The surface this binder covers is a varied one: helices bearing aromatic and aliphatic side chains, strands lined with methionines and other greasy residues, and loops that offer charges and exposed backbone. It belongs to an AraC effector-binding domain-containing protein from Bacillota.

Here is the target sequence: MDVSYKKQSLTFIGYHTFIDPQKGYEECPAFWEQGYRQRFAHLYNTMTPENALEQAMLDNHIGAYGICLMKDGKLDYWIAGLYSGGEVPSGLEILEVPESIFAMFTTQGPLPDSLQSLNTEIYEKWLPSEGLKHGAMRDMIIEVYSDQDPASPAYECAIWMPVLKGAQL

And here is the starting binder, a 63-residue minibinder: MKLTREERRARRREQLEEIRAGLAEELAEATSEEERRDIELREEFIEITYAIWIESGDPWFRF

The two are predicted to dock like this:
Amino acid sequence: MDVSYKKQSLTFIGYHTFIDPQKGYEECPAFWEQGYRQRFAHLYNTMTPENALEQAMLDNHIGAYGICLMKDGKLDYWIAGLYSGGEVPSGLEILEVPESIFAMFTTQGPLPDSLQSLNTEIYEKWLPSEGLKHGAMRDMIIEVYSDQDPASPAYECAIWMPVLKGAQL
Amino acid sequence: MKLTREERRARRREQLEEIRAGLAEELAEATSEEERRDIELREEFIEITYAIWIESGDPWFRF
């Protein structure tokens, strides 16, 4: 597990749903399966957008980010991409993340195992030993998916989260 | 020797207690309302996300 720290602001575009915290382990995968893969299967099979929403899905790489954030005491889960500056069609929303220091945890290996192992290392090792010193966690966890073959041993993914203090505590 | 599911959950609960104790120390040392609110937000998010982690030990995302 590699950890780095970067101060940045982020503007996401995507769509979202509220997740029951007690059922996140089944509701988040279901949202990805039903709300992303099945919903846009034709788009990604043809790579030919048929409307403004589908064009925005491609232009903003919506699906590259899964974002779990606390909103009004509930988990608000986004399937998102980085906003490229174009029009925001009906069915998509903007998420502004103000400037924060992000702890960025990166790994290599095929999905899902590489991401599951990364998450385990964060929760079992980093959070108890280092995370409090950095002021983790605040209000969101970001899953970052590369556009590589997910079965590749070279596949890259990451987890980002805001912290209060970077590499120099 | 591999831990059982119940033993892994118990270990995760112990880790959460350590985190709770650390956050309580930070809260006791806080000197502003903004700092206190930030710590309380972190406590809430940690409780929710750790509850998921304790029960399943699996990530709550795409796969």

The structures are computed, and every effect on binding we discuss comes from a calculated assessment of the interface, not from an experiment. The binder meets the target with two helices and a tail loop. Mutations always refer to the binder, and each variant is built on and compared with the reference, the best design so far.

We begin with E44K+D58S+R62Q, and the modelled interface holds steady. On the binder's second helix, Glu44 rests against target Met70, which lysine only grazes. In the tail, Ser58 picks up target Gln116. Gln62 stays against target Trp32 and Tyr145, trading arginine's hydrogen bond to the Gly63 backbone for one to Arg37. Gains and losses may simply cancel.

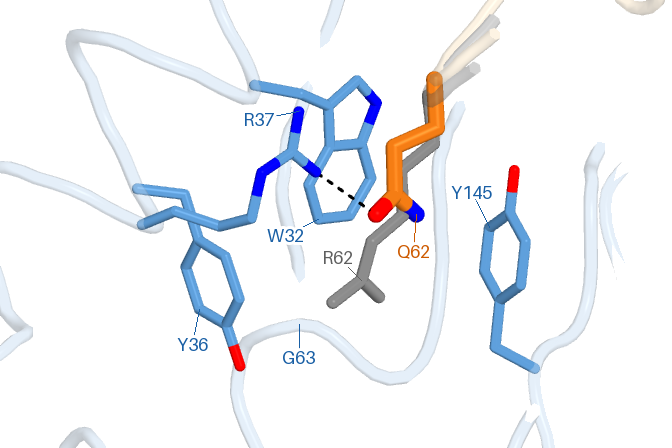
R62Q near target Trp32, Arg37, Gly63 and Tyr145, with the old side chain in gray, the new one in orange and the target's residues in blue. Throughout, dashed lines are the polar contacts of just the one model drawn; the text follows the consensus of the predictions, so the two can differ.

With L41Y+F61N, the modelled interface is again about the same. Tyr41 keeps leucine's contacts with target Arg138 and Asp139 and reaches Met70, hydrogen bonding to its backbone. In the tail, however, Asn61 only brushes target Glu143, where phenylalanine sat firmly, and binder Arg42 comes near the like charge of target Arg138.

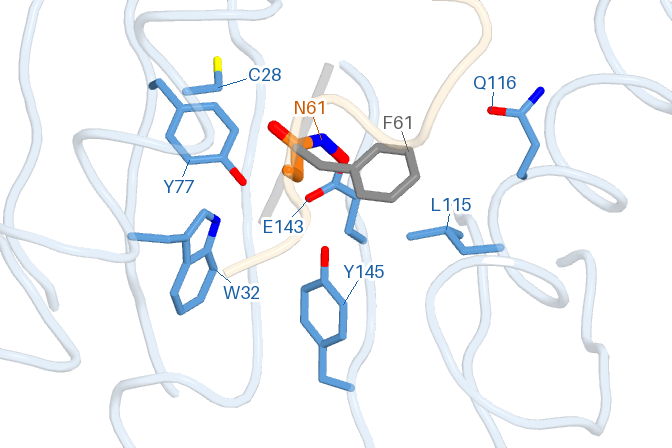
F61N among target Trp32, Tyr77, Glu143 and Tyr145.

Next comes I48W, and the modelled interface deteriorates. Ile48, on the second helix, nestles among target Pro21, Met70 and Leu75. The tryptophan variant cannot be placed reliably, so we have no new contacts to read, but a rigid double ring is probably too bulky here.

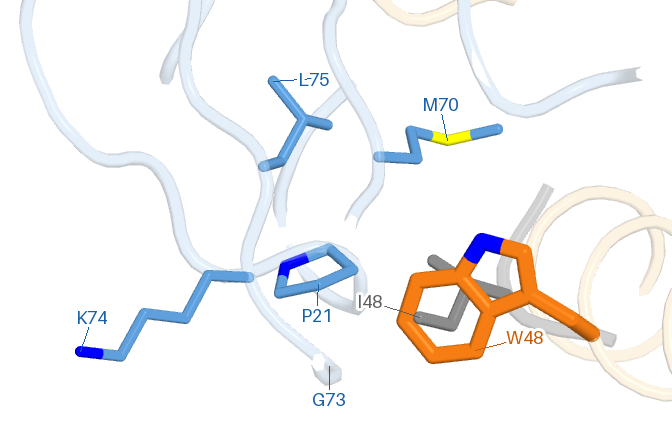
I48W beside target Pro21, Met70 and Leu75.

The modelled interface also deteriorates with E44Y. Glutamate lies against target Met70, and with tyrosine the binder's position becomes uncertain. Since lysine passed in an earlier combination, I would suspect the ring more than the missing negative charge.

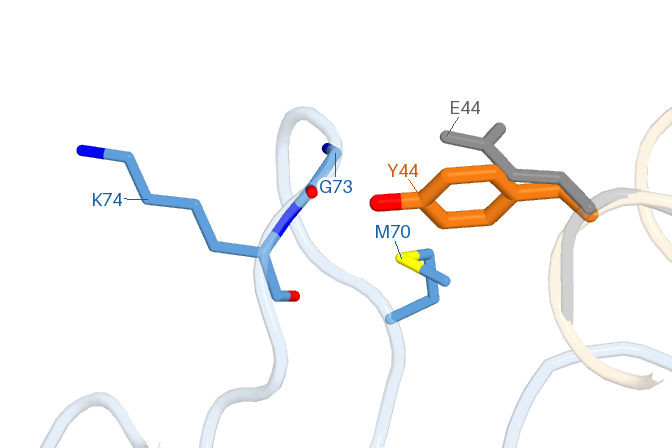
E44Y near target Met70, Gly73 and Lys74, with the variant laid onto the earlier design's pose.

Now E26H+F45Y: the modelled interface deteriorates sharply, leaving no dependable binding geometry. Glu26, on the first helix, only skims target Leu132. Phe45, on the second, is cradled by target Met70 and the stretch from Met137 to Ile141. That makes it the likelier culprit, though this pair alone cannot tell us.

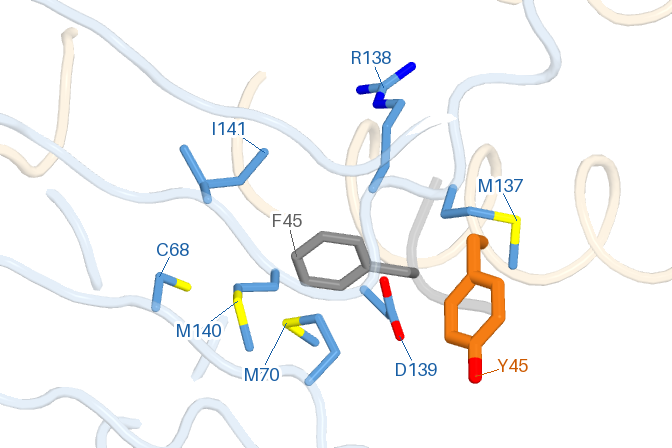
F45Y among target Cys68, Met70 and Met137 through Ile141.

Under R8L+R42F, the modelled interface deteriorates, and again the placement is doubtful. Arg8, on the first helix, has no consistent target partner. Arg42, on the second, lies along a target loop and hydrogen bonds to the backbone of Gly135 and Ala136. Phenylalanine cannot donate those bonds, which may explain the loss.

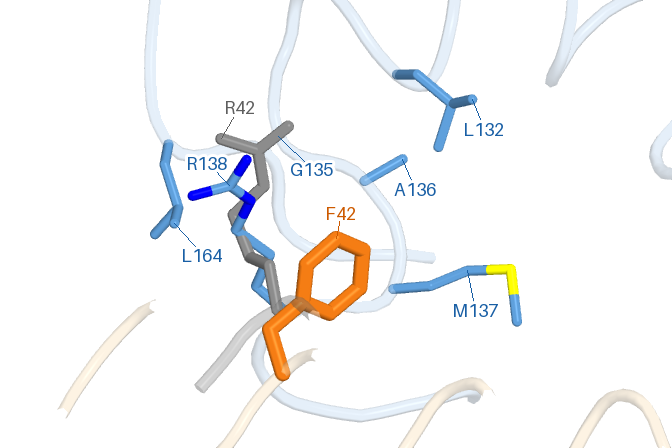
R42F beside target Leu132 and the loop from Gly135 to Arg138.

What about F45Y alone? The modelled interface deteriorates, though less than with E26H alongside, and the complex remains ill defined. One added hydroxyl is enough, presumably because the snug site around target Met70, Met140 and Ile141 offers it neither room nor a partner. The comparison suggests that E26H added a cost of its own.

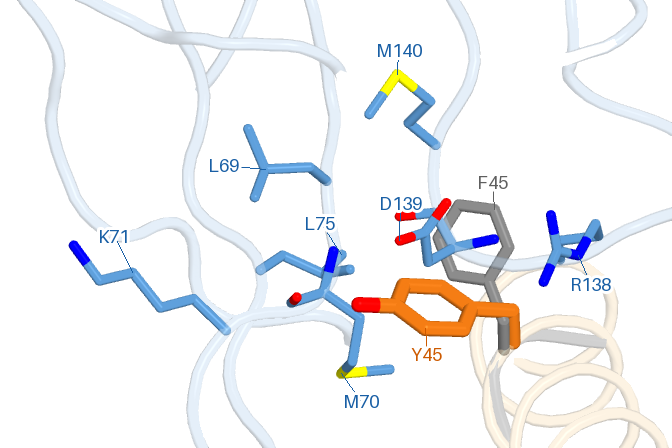
F45Y near target Met70, Leu75 and Met140, with the variant superposed on the earlier design's pose.

R42E, too, makes the modelled interface deteriorate, with no trustworthy placement. Arginine can donate hydrogen bonds to the backbone carbonyls of target Gly135 and Ala136, whereas glutamate would present them with more oxygen. Even with the positive target Arg138 nearby, an acid seems a poor fit.

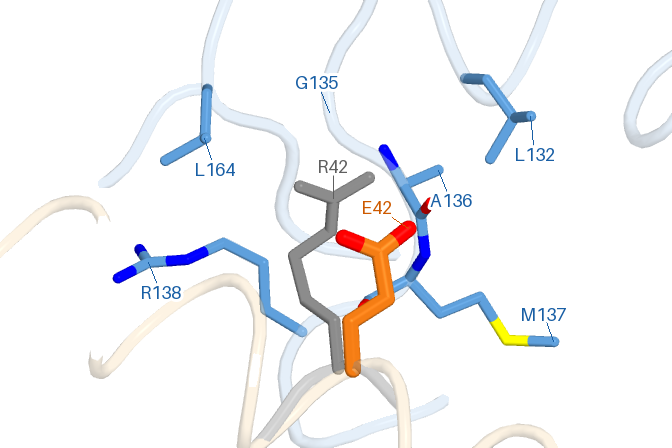
R42E by target Gly135, Ala136, Met137 and Arg138, with the variant set onto the earlier design's pose.

For F45E+R62M, the modelled interface deteriorates severely, and no clear arrangement emerges. Glu45 would put a charge where the ring sat among the target's methionines, while Met62 cannot make arginine's side-chain hydrogen bonds. Given that even tyrosine is costly at 45, I suspect the glutamate, but the two are not separated.

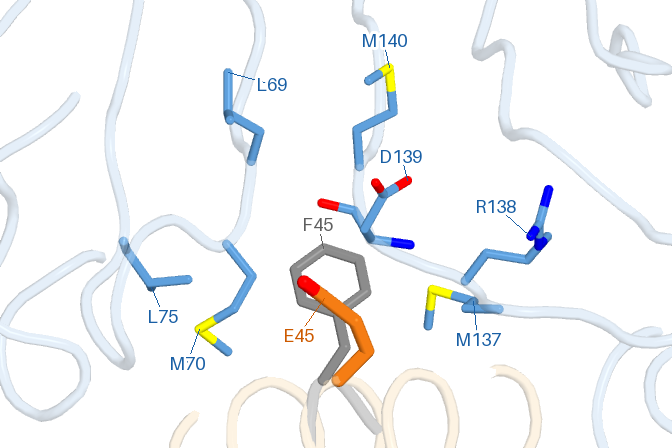
F45E near target Met70, Met137 and Met140, with the variant laid onto the earlier design's pose.

Take L23Y+I48L+Y50D, where the modelled interface deteriorates greatly. In the reference, Leu23 of the first helix meets target Leu132, Ile48 sits against Pro21, Met70 and Leu75, and Tyr50 leans on Tyr123 and hydrogen bonds to its backbone. Swapping that ring for a short acid looks the most disruptive, but with the variant's position unresolved, the blame stays shared.

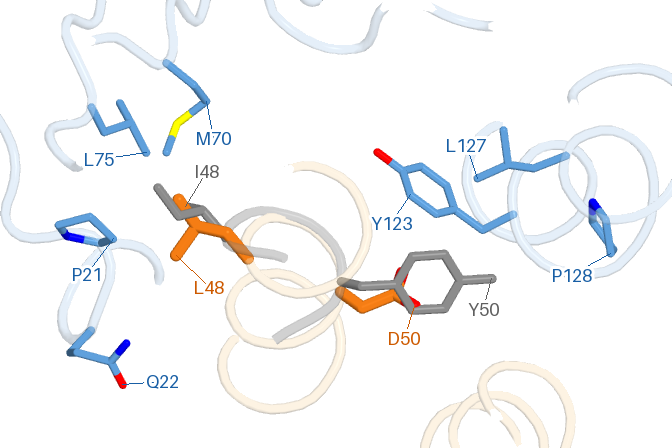
I48L and Y50D with target Pro21, Met70, Leu75 and Tyr123.

I46T leaves the modelled interface essentially unchanged. Ile46, on the second helix, touches target Met137, which the smaller, more polar threonine hardly reaches. Binder Tyr50 also loses its hydrogen bond, and Trp60 its contact with target Tyr25. These interactions appear dispensable.

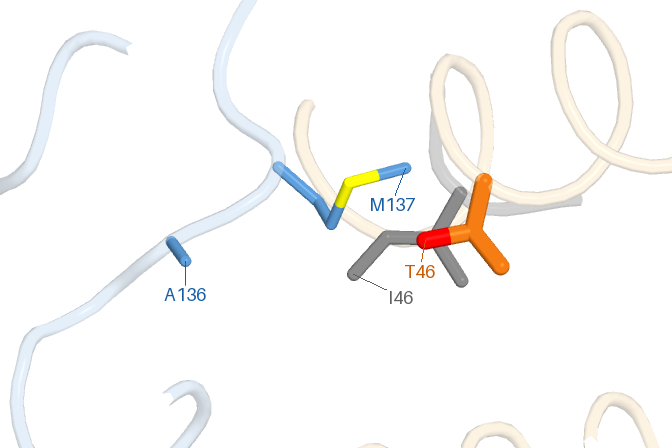
I46T next to target Ala136 and Met137.

P59E+R62S likewise makes little difference to the modelled interface. Glu59 largely gives up proline's contacts with target Gln116 and Asn119. Ser62 leaves target Trp32 and Tyr145 to meet Tyr77 and hydrogen bond to Glu143, while binder Phe63 moves against Trp32. The tail seems able to rearrange and compensate.

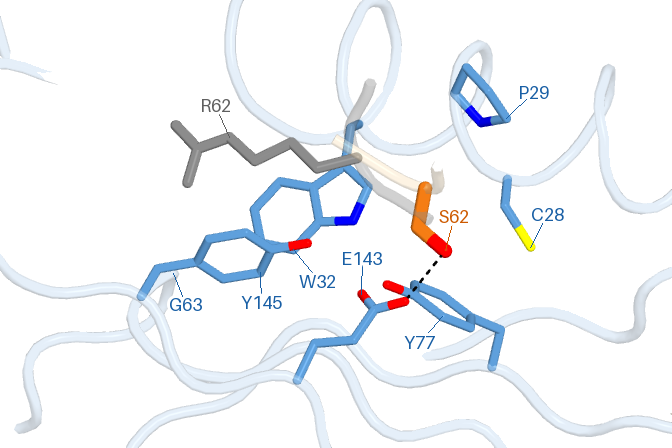
R62S among target Trp32, Tyr77, Glu143 and Tyr145.

With F61D+R62P+F63Y, the modelled interface deteriorates drastically, and the binder cannot be located with confidence. Asp61 could face the like charge of target Glu143. Pro62 restricts the backbone and donates no hydrogen bond, and Tyr63 adds a hydroxyl where phenylalanine meets target Leu111, Pro112 and Tyr145. Any of these could be responsible.

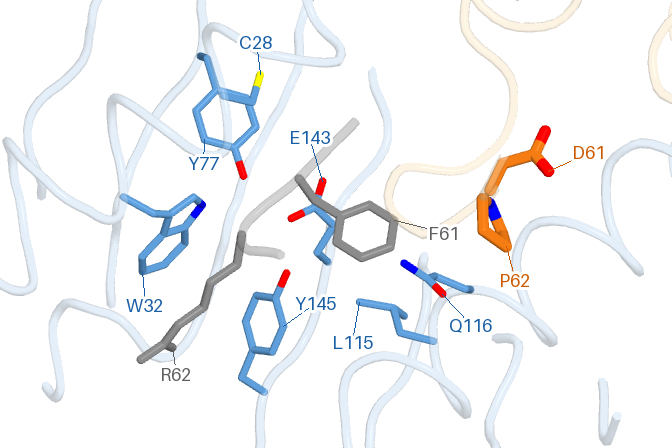
F61D and R62P near target Trp32, Glu143 and Tyr145, with the variant superposed on the earlier design's pose.

We turn to I19V+D38E, and the modelled interface improves. On the first helix, Val19 keeps target Leu127 and Pro128 and adds Leu132. On the second, Glu38 preserves aspartate's salt bridge to target Arg138 and its contact with Leu164. Binder Tyr50 gains target Leu127, and the tail exchanges some contacts. A closer hydrophobic fit or a more comfortable salt bridge could be at work. Both mutations enter the reference.

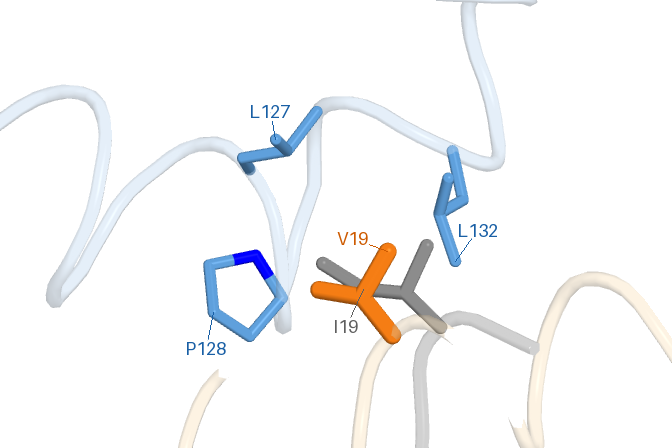
I19V against target Leu127, Pro128 and Leu132.

Add L41Y+S56G+F61N, and the modelled interface improves again. Leu41 by now only grazes target Arg138, whereas Tyr41 settles against Met70 and Asp139. Gly56 nearly lets go of target Tyr25, and Asn61 makes only light contacts where phenylalanine met Leu115, Asn119 and Glu143. Binder Trp53 trades target Glu124 for Asn119 and Phe63 gains Pro150, while Arg42 loses its bond to Gly135 and Tyr50 its bond to Tyr123. L41Y+F61N was neutral earlier, so glycine's flexibility may matter, but the background has changed too. All three are carried forward.

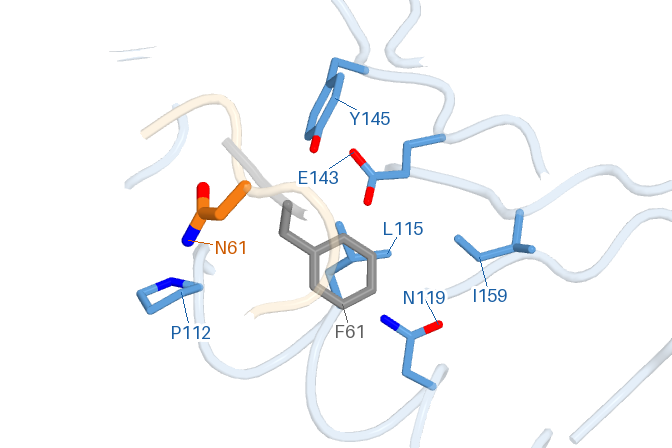
F61N among target Pro112, Leu115, Asn119, Glu143 and Tyr145.

After G22Y, the modelled interface stays much as it was. The new ring on the first helix covers target Leu132, which glycine scarcely reached, but binder Leu23 loses that same partner, and Arg42 and Phe63 shed contacts. It looks like an exchange with no net gain.

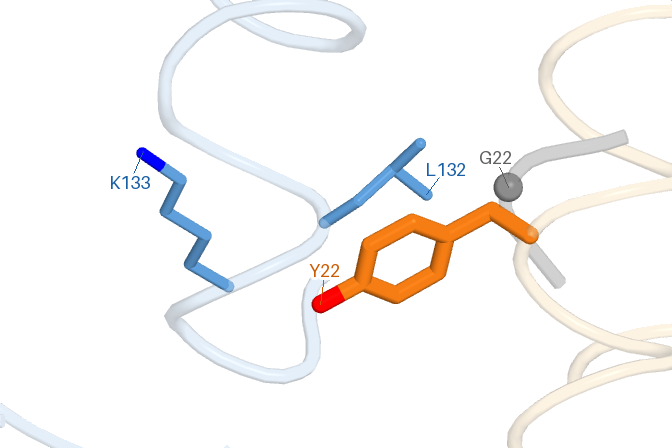
G22Y beside target Leu132 and Lys133.

R42K makes the modelled interface deteriorate sharply. Arginine lies along target Gly135, Met137 and Arg138 and bonds to the Ala136 backbone; lysine ends up against Leu132. The binder shifts, Val19 and Leu23 leave target Leu132, and Glu38 loses its salt bridge. Alongside the phenylalanine and glutamate results, this suggests that charge is not enough, and that arginine's reach and flat hydrogen-bonding head hold the binder in register.

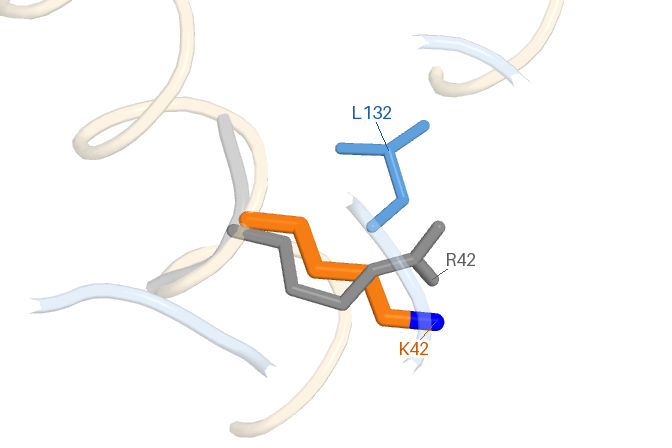
R42K with target Leu132, the old binder laid onto the new pose.

With A51P, the modelled interface improves, and this variant becomes the reference. Ala51, in the second helix, touches target Pro21, while proline meets Gln22 instead. Binder Val19 loses target Leu132, Thr49 loses Met137 and Ile52 loses Pro21, so the contacts do not explain the gain. Proline often bends a helix, but a benefit from that is conjecture.

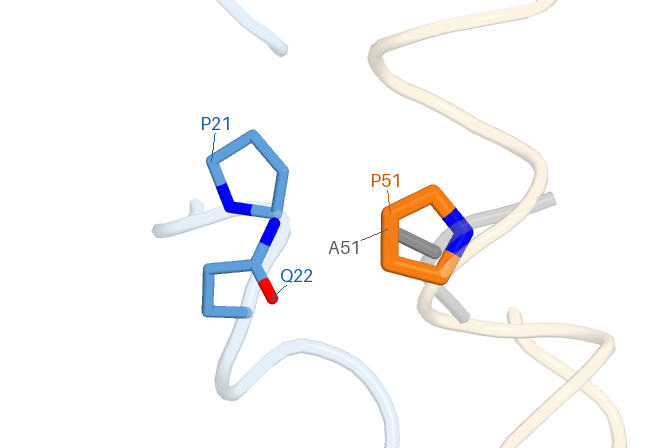
A51P next to target Pro21 and Gln22.

Then I48M+T49M, and the modelled interface is little changed. Met48 keeps isoleucine's partners and extends to target Gly73 and Lys74, so a flexible chain seems to fit where tryptophan did not. Met49 fills in against target Cys68, Leu75, Met137 and Ile141, while binder Trp60 loses Tyr77. Broader contact brings no predicted advantage, and neither mutation is kept.

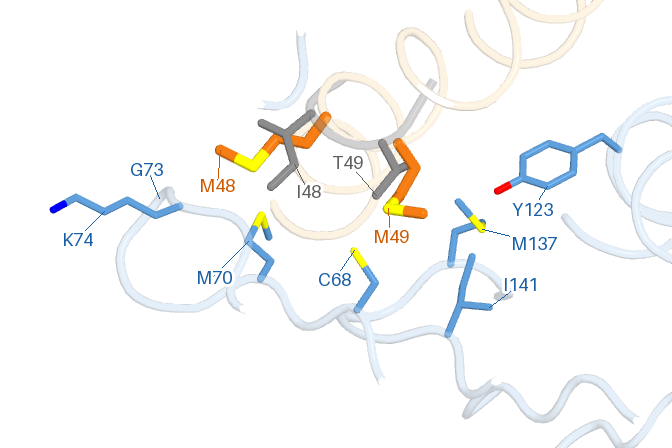
I48M and T49M among target Cys68, Met70, Met137 and Ile141.

The best design overall therefore carries I19V+D38E+L41Y+A51P+S56G+F61N. Its modelled interface is greatly improved over the start and is predicted with confidence.

Its sequence is: MKLTREERRARRREQLEEVRAGLAEELAEATSEEERREIEYREEFIEITYPIWIEGGDPWNRF

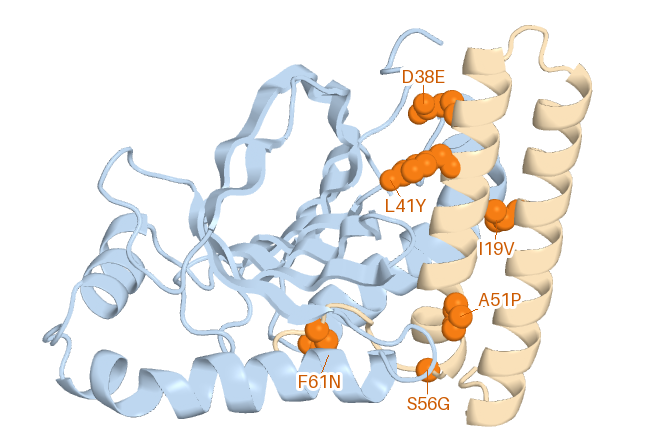
The final complex, with the target in pale blue, the binder in pale orange and the side chains that differ from the start as orange spheres.

So what does this target want? Above all, the predictions favor two residues on the binder's second helix: phenylalanine at 45, in the site formed by target Met70 and Met137 through Ile141, and arginine at 42, bonding to the target backbone at Ala136. Around them, they favor an acid at 38 facing target Arg138 and an aliphatic side chain, isoleucine or methionine, at 48. Proline at 51 helps on its own, while Val19, Glu38, Tyr41, Gly56 and Asn61 are supported only in groups.

The model extends the interface with binder Leu23 on target Leu132, Tyr50 and Trp53 on Tyr123, and Trp60, Arg62 and Phe63 spanning Tyr77, Trp32, Tyr145 and Leu111. Binder positions 22 and 46 look tolerant, and 62 accepts glutamine or serine in the combinations tried. The predictions argue against a hydroxyl or charge at 45, replacing Arg42 even with lysine, tyrosine at 44, tryptophan at 48, and rewriting the three tail residues at once with aspartate, proline and tyrosine.